Engineer: How does a minibinder grip a site built largely from loops, where tryptophans sit among serines, glycines and exposed backbone? The target is a Bacillota flavodoxin: MFTLSACGNAPADSKSSSQPQNETAAATTEKKTEAAEKEKSGVGSTTTAGNKTLVVYFSATGTTKGVAQQIAEITNADTYEILAAQTYTTADLNWNDKESRTTKEQNDKSVRPEIGSEKISFDGYSTIFVGYPIWWGEEPRIMDTFVESYDFSGKTVVPFCTSGGSGIGSSGTNLAQNAGSGNWLEGERLSSSSDIDGWIKGLKLS

The starting binder is: SSPLEEFMEFFMADDFEEVMEFLEKMQEKQEKKGKKLTREELKKEFEKFRQKIGEKNGPPSPKMVEKMFEKFYKVYKKEFN

Predicted complex (target, then binder):
Amino acid sequence: MFTLSACGNAPADSKSSSQPQNETAAATTEKKTEAAEKEKSGVGSTTTAGNKTLVVYFSATGTTKGVAQQIAEITNADTYEILAAQTYTTADLNWNDKESRTTKEQNDKSVRPEIGSEKISFDGYSTIFVGYPIWWGEEPRIMDTFVESYDFSGKTVVPFCTSGGSGIGSSGTNLAQNAGSGNWLEGERLSSSSDIDGWIKGLKLS
Amino acid sequence: SSPLEEFMEFFMADDFEEVMEFLEKMQEKQEKKGKKLTREELKKEFEKFRQKIGEKNGPPSPKMVEKMFEKFYKVYKKEFN
């Protein structure tokens, strides 16, 4: 136990204070993709045509996936997981190793890691949440691969992120710029303890 | 607000137990050494702690890491005996 006079001064806690092309892997196989099809849960899809919500996310360790699932439950959304064609290993995710794959990727803004998930159509969705962890203050480069591969015209796009300290920063605006289309909102840093329902209500999506 | 409150602002509630464990570890190390830890010793331990938090959530930016360390160092200087 540290000897601070006020051991009871533990923190108050809360803080406030597409367009698919057909160029892809034509021949082979996204037969292992579980993402979009398996995640189409949509109990009571809330929508008439063109009113559905989609939650897209990349999650290396599961934390972002957990937040994405909560958003999907609140909004009655379908989910789509971005899977890397080469899975990130524990060694790749060692942030103290300056030579790790993720450290190298984040040091080179031009890198575009390949997506292994099957392509999805945005037809029928009006709102797309886009979730990712923050890596070194920025979006993971695979998110840049994703947004450059799709046309977001006519969609409201809502970024969200998880992080070990950084806010969303410029990651949302970087993704919006690289996408070149869509009506992007500011987004927010979230965790499993965030008031996600209150945040979504504040977005005033409909 | 106190230095501790300022340091805790970087963390979501999900991480508070780990933050408190880190602070307790620093006190234990100081007691075993019999005198204050150096800035270099604290920085080394902070890097280990940061890796642990980053494994769950992704690492903060380098600029944010600097800010977080400086706030922790202020806690150490003012609130550790």

Analyst: Every structure and binding effect here is computed, with none measured. The binder's third helix and following loop run past target W95, W136 and S163 to S166, while binder M12 and D14 meet target R189 to S193.

Engineer: What does M12T/Q51M/P59I do?

Analyst: Predicted binding is greatly reduced. In the baseline, binder M12 rests against target R189 to S191, Q51 hydrogen-bonds to target W95 and N96, and P59 lies against the target tryptophans. Methionine cannot replace glutamine's amide bonds, but the candidate has no reliable placement, and blame cannot be divided.

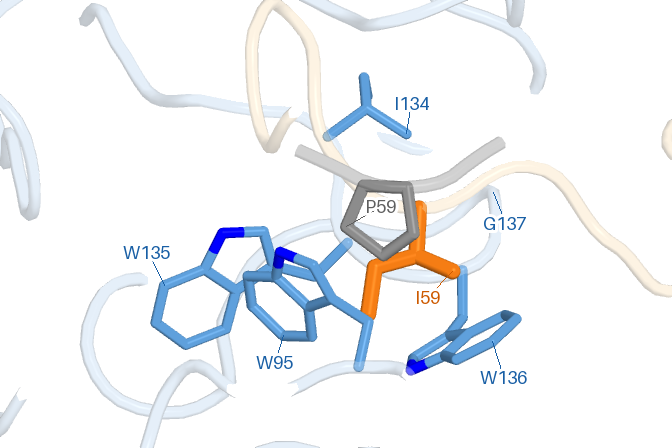
P59I overlaid on the earlier pose near target W95, W135 and W136, with the old side chain gray, the new orange and target residues blue. Each close-up shows one of several predicted models, with close polar atoms joined by dashes; the text follows the consensus of the predictions, so the two can differ.

Engineer: And F10Y/Q27S/S61K?

Analyst: Again, predicted binding is sharply reduced. Originally, binder F10 grazes target G165 and R189, Q27 meets target M1 and F2, and the S61 backbone bonds to target S166. The new arrangement is too uncertain to reveal a cause.

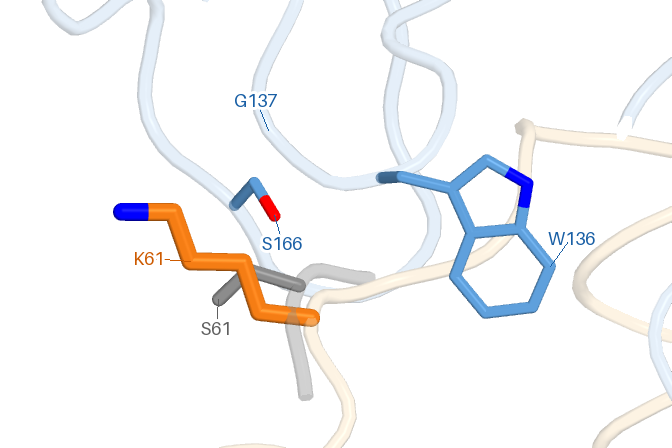
S61K beside target W136, G137 and S166.

Engineer: What about L4Y/I53L/P59E?

Analyst: Predicted binding is improved, and this becomes the baseline. In the binder's loop, E59 keeps contact with target W95 and W136, and its backbone bonding extends from target W136 to I134 and G137. Glutamate has the backbone NH that proline lacks, which may help. Binder residue 4 moves from target N9 to A6 and C7, and residue 53 eases away from target G164. Binder Q51 also trades bonding to target N96 for the L93 backbone. No substitution earns sole credit.

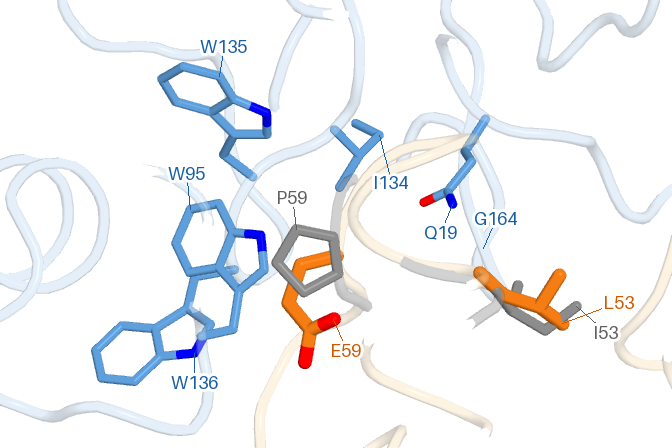
P59E and I53L with target W95, I134, W136 and G164.

Engineer: What happens with the reversal E59P?

Analyst: It leaves predicted binding greatly reduced, with no dependable pose. Proline's ring may hinder backbone pairing with target I134, W136 and G137. The starting binder accommodates proline, however, so the penalty seems to depend on the accompanying substitutions.

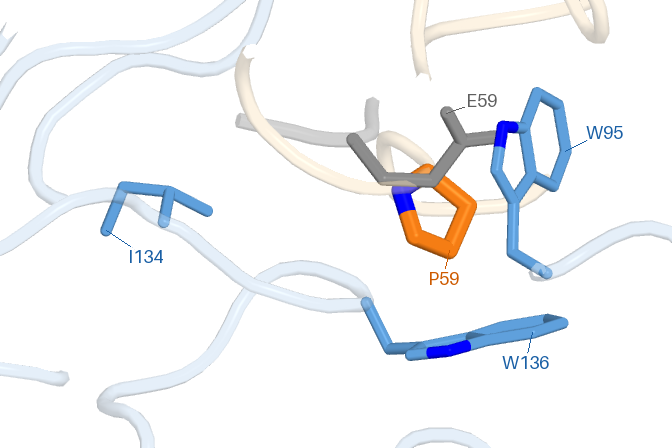
E59P near target W95, I134 and W136.

Engineer: How does E24K/Q51S/K52E fare?

Analyst: Predicted binding is strongly reduced. Binder Q51, in helix 3, bonds to the backbone of target L93 and W95, whereas serine only skims that loop, probably for lack of reach. Binder positions 24 and 52 have no lasting contact before or after, though their charge reversals could also matter.

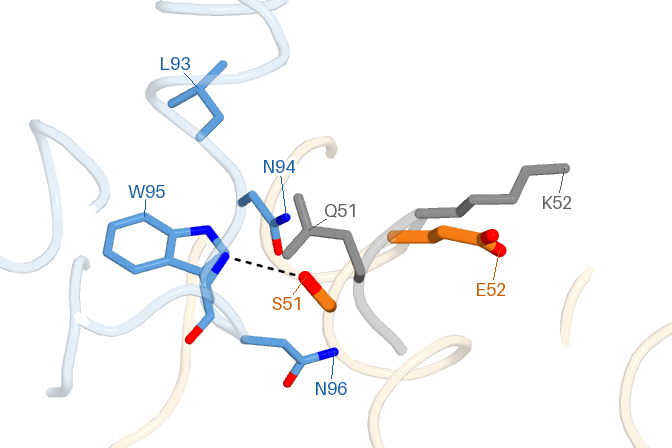
Q51S and K52E with target L93 to N96.

Engineer: And F16Y/E55D/N57R?

Analyst: This candidate's predicted binding is greatly reduced, and its placement is unresolved. In the baseline, binder F16 has no consistent partner, the E55 backbone bonds to target T61, and N57 bonds through its backbone to target T162 and S163. Arginine might crowd that close approach, or aspartate might weaken helix 3.

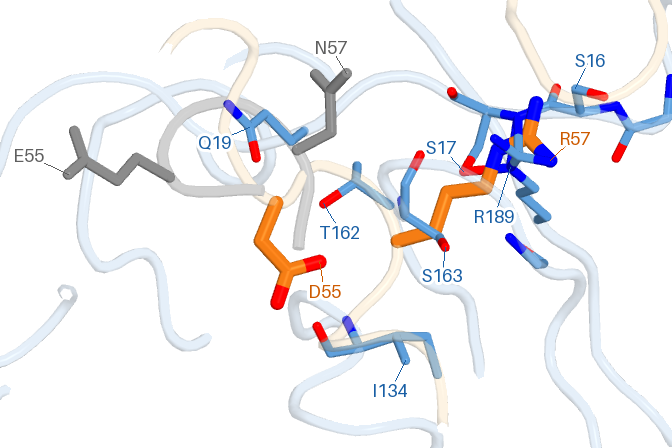
N57R and E55D overlaid on the earlier pose near target I134, T162 and S163.

Engineer: What comes of D15S/G54I/E55Y?

Analyst: Predicted binding is heavily reduced. Beforehand, binder D15 makes no regular contact, G54 brushes target W95, and E55 bonds to target T61. Branched isoleucine may not fit where glycine does, but without a trustworthy pose that remains conjecture.

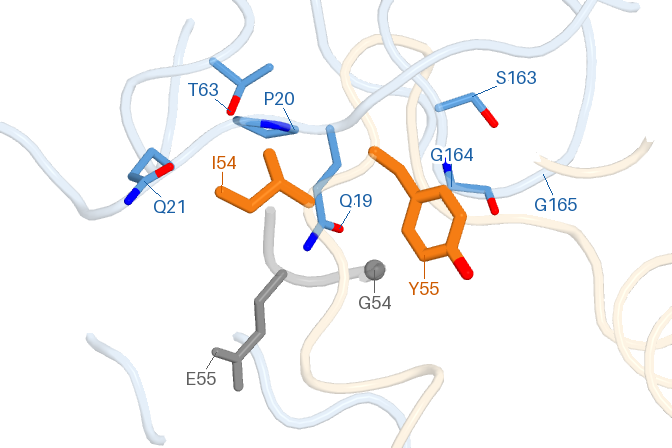
E55Y and G54I overlaid on the earlier pose near target Q21, T63 and G164.

Engineer: What does E47D do?

Analyst: Predicted binding is greatly improved, so D47 joins the baseline. This helix 3 residue keeps its charge, loses a methylene and retains its backbone bond to target N96. Elsewhere, binder E55 gains contact with target L93. The helix may settle more favorably, but the contacts hardly explain so large a gain.

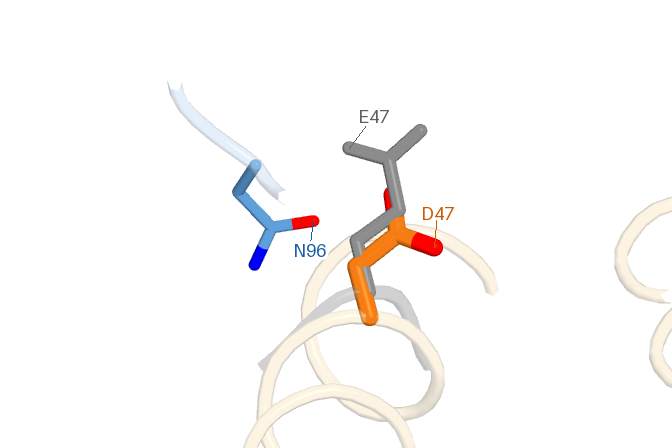
E47D beside target N96.

Engineer: And E59P on this baseline?

Analyst: Predicted binding is again greatly reduced. Binder E59 lies against target W95 and W136 and pairs with the target backbone, while the proline candidate finds no convincing position. Binder D47 evidently does not compensate.

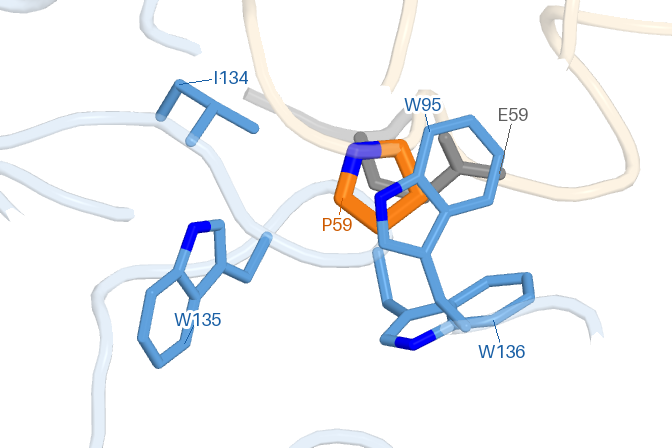
E59P with target W95 and I134 to W136.

Engineer: What about the reversal Y4L?

Analyst: Predicted binding is essentially unchanged. Tyrosine in binder helix 1 only grazes target P11, and leucine has no persistent contact, although the pose shifts. That suggests a peripheral position. The baseline keeps Y4.

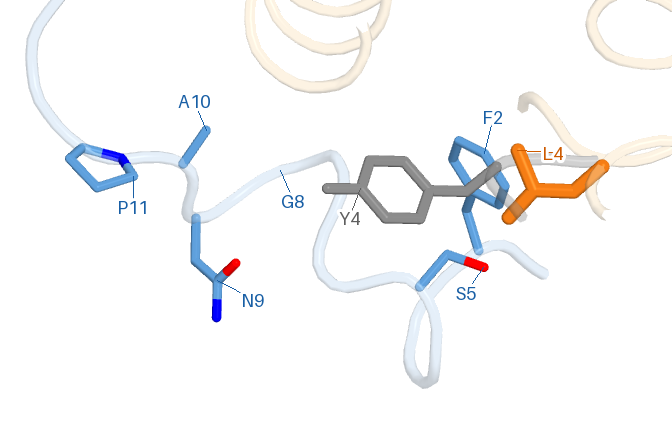
Y4L near target F2, N9 and P11.

Engineer: How does A13Q fare?

Analyst: It leaves predicted binding about the same, and A13 stays. Either residue, at the start of binder helix 2, merely brushes target S193, so the added amide apparently finds no useful partner.

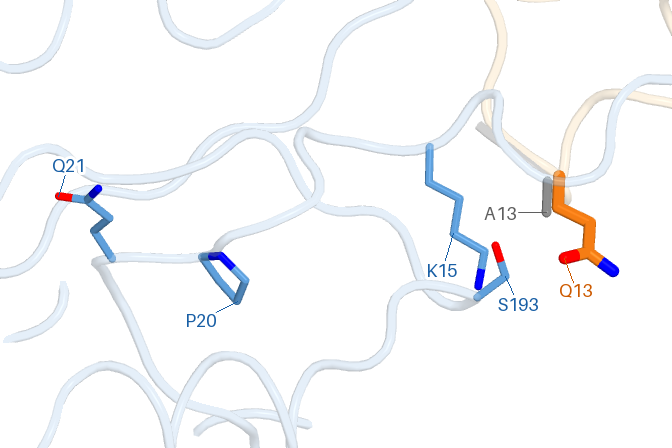
A13Q near target K15, Q21 and S193.

Engineer: And E59K?

Analyst: Predicted binding is sharply reduced, with no credible placement. Lysine has a backbone NH too, so that alone cannot explain glutamate's fit beside target W95 and W136. Side-chain charge or shape probably matters, although no salt bridge appears for binder E59.

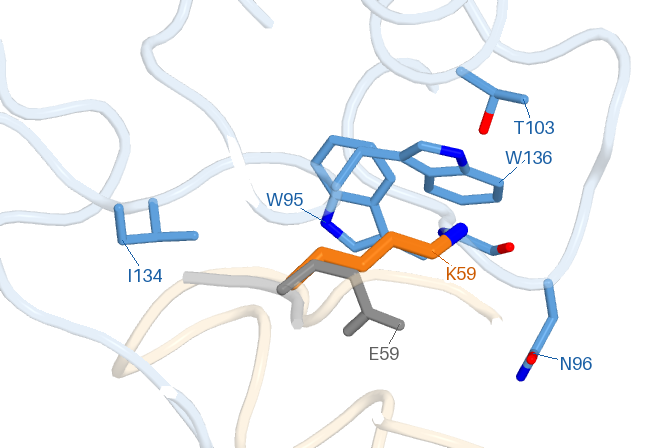
E59K overlaid on the earlier pose near target W95, I134 and W136.

Engineer: What happens with Y4L/E17L/E79Y?

Analyst: Together they leave predicted binding greatly reduced. Binder residue 4 swaps a faint contact with target P11 for one with A6, residue 17 loses its light touch on target Q21, and residue 79 goes from skimming target T3 and L4 to resting against F2. Since Y4L alone is neutral, replacing the glutamates is suspect, though these contacts do not show why.

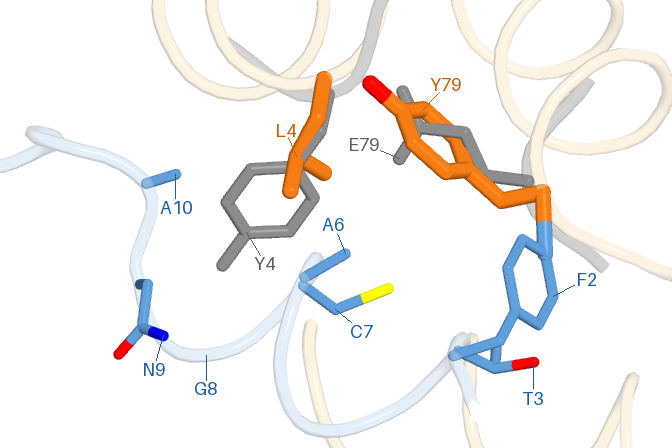
Y4L and E79Y with target F2, T3 and A6.

Engineer: What about A13E/N57H/S61D?

Analyst: Predicted binding is strongly reduced. Binder residue 13 still grazes target S193. Binder H57 adds contact with target G164 but loses the backbone bonds to T162 and S163, while binder residue 61 moves from skimming target W136 and G137 to a backbone bond with S166. Farther off, binder D14 loses its bonds to target S193 and the S192 backbone, suggesting that the disturbance spreads.

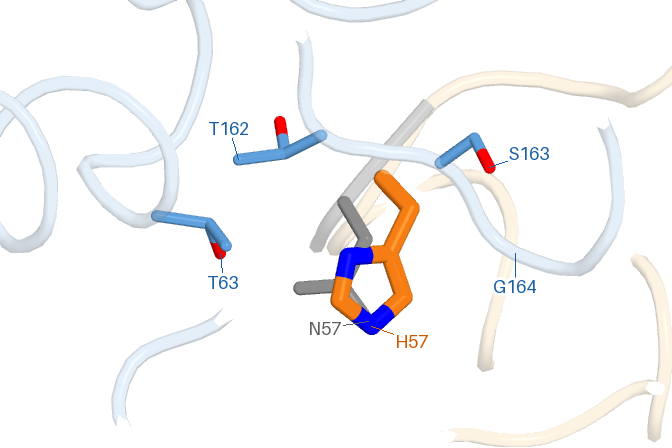
N57H with target T63 and T162 to G164.

Engineer: And Q51D/L53M/E59P?

Analyst: Predicted binding is greatly reduced here, and no clear pose emerges. Binder L53 has only a glancing contact with target G164, but Q51 and E59 both bond to target backbone. Aspartate lacks glutamine's reach and side-chain donor, though E59P alone already produces a large loss.

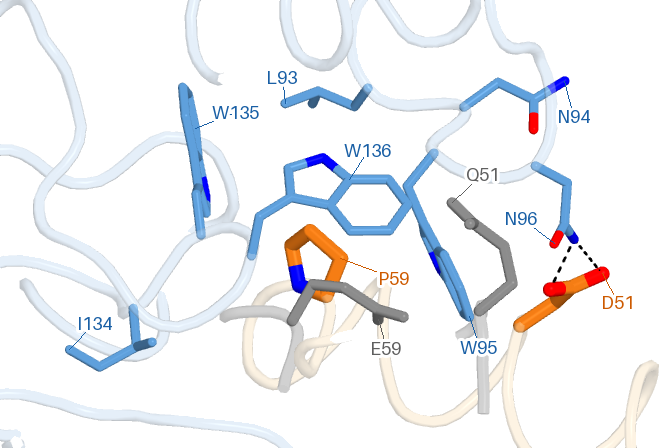
E59P and Q51D with target L93 to N96 and I134 to W136.

Engineer: What does N57H do alone?

Analyst: By itself, it leaves predicted binding greatly reduced. Histidine keeps the backbone bonds to target T162 and S163 and adds contact with G164. Yet binder E55 leaves target L93, and the binder's D14 side chain loses the backbone of target S192 and S193, although its own backbone gains a bond to S193. The larger ring may nudge the binder out of alignment.

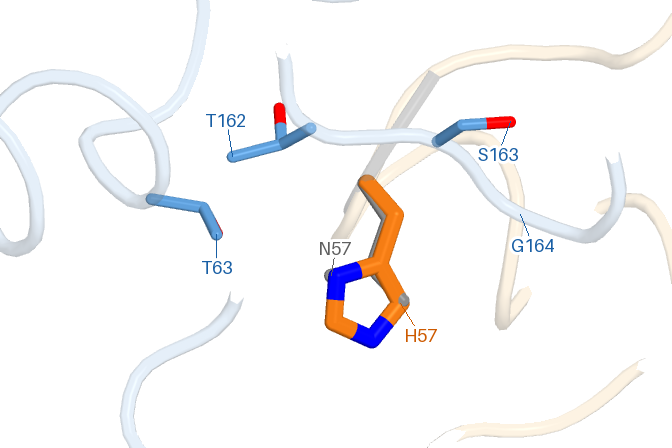
N57H beside target T63, T162, S163 and G164.

Engineer: Which design is best overall?

Analyst: The one carrying L4Y/E47D/I53L/P59E, with predicted binding greatly improved over the start and a confidently modelled interface: SSPYEEFMEFFMADDFEEVMEFLEKMQEKQEKKGKKLTREELKKEFDKFRQKLGEKNGEPSPKMVEKMFEKFYKVYKKEFN

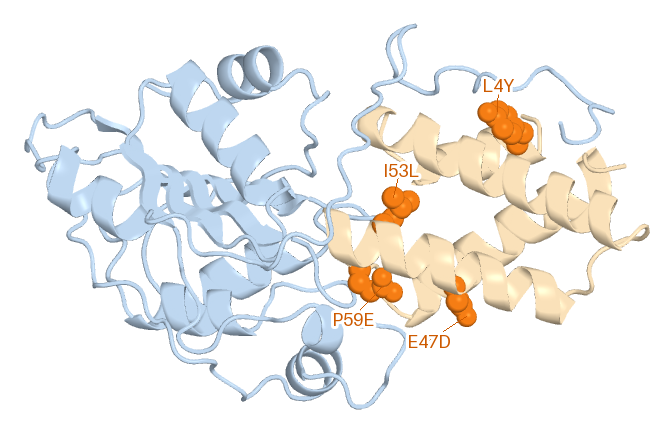
The final complex, with the target pale blue, the binder pale orange and side chains differing from the start as orange spheres.

Engineer: So what does this target want from a binder?

Analyst: The predictions favor close backbone pairing by binder residues 55 to 59, with compact asparagine at 57 and glutamate at 59, beside target W95 and W136. They prefer aspartate to glutamate at binder 47. Binder Q51 appears to supply a long amide that reaches target backbone, D14 a carboxylate for the target serines, and M12, P60 and P62 nonpolar contact, though none is tested alone. Binder positions 4 and 13 tolerate the single substitutions tried. The predictions disfavor proline or lysine at 59, histidine at 57, and extra packing gained at the expense of hydrogen bonds elsewhere.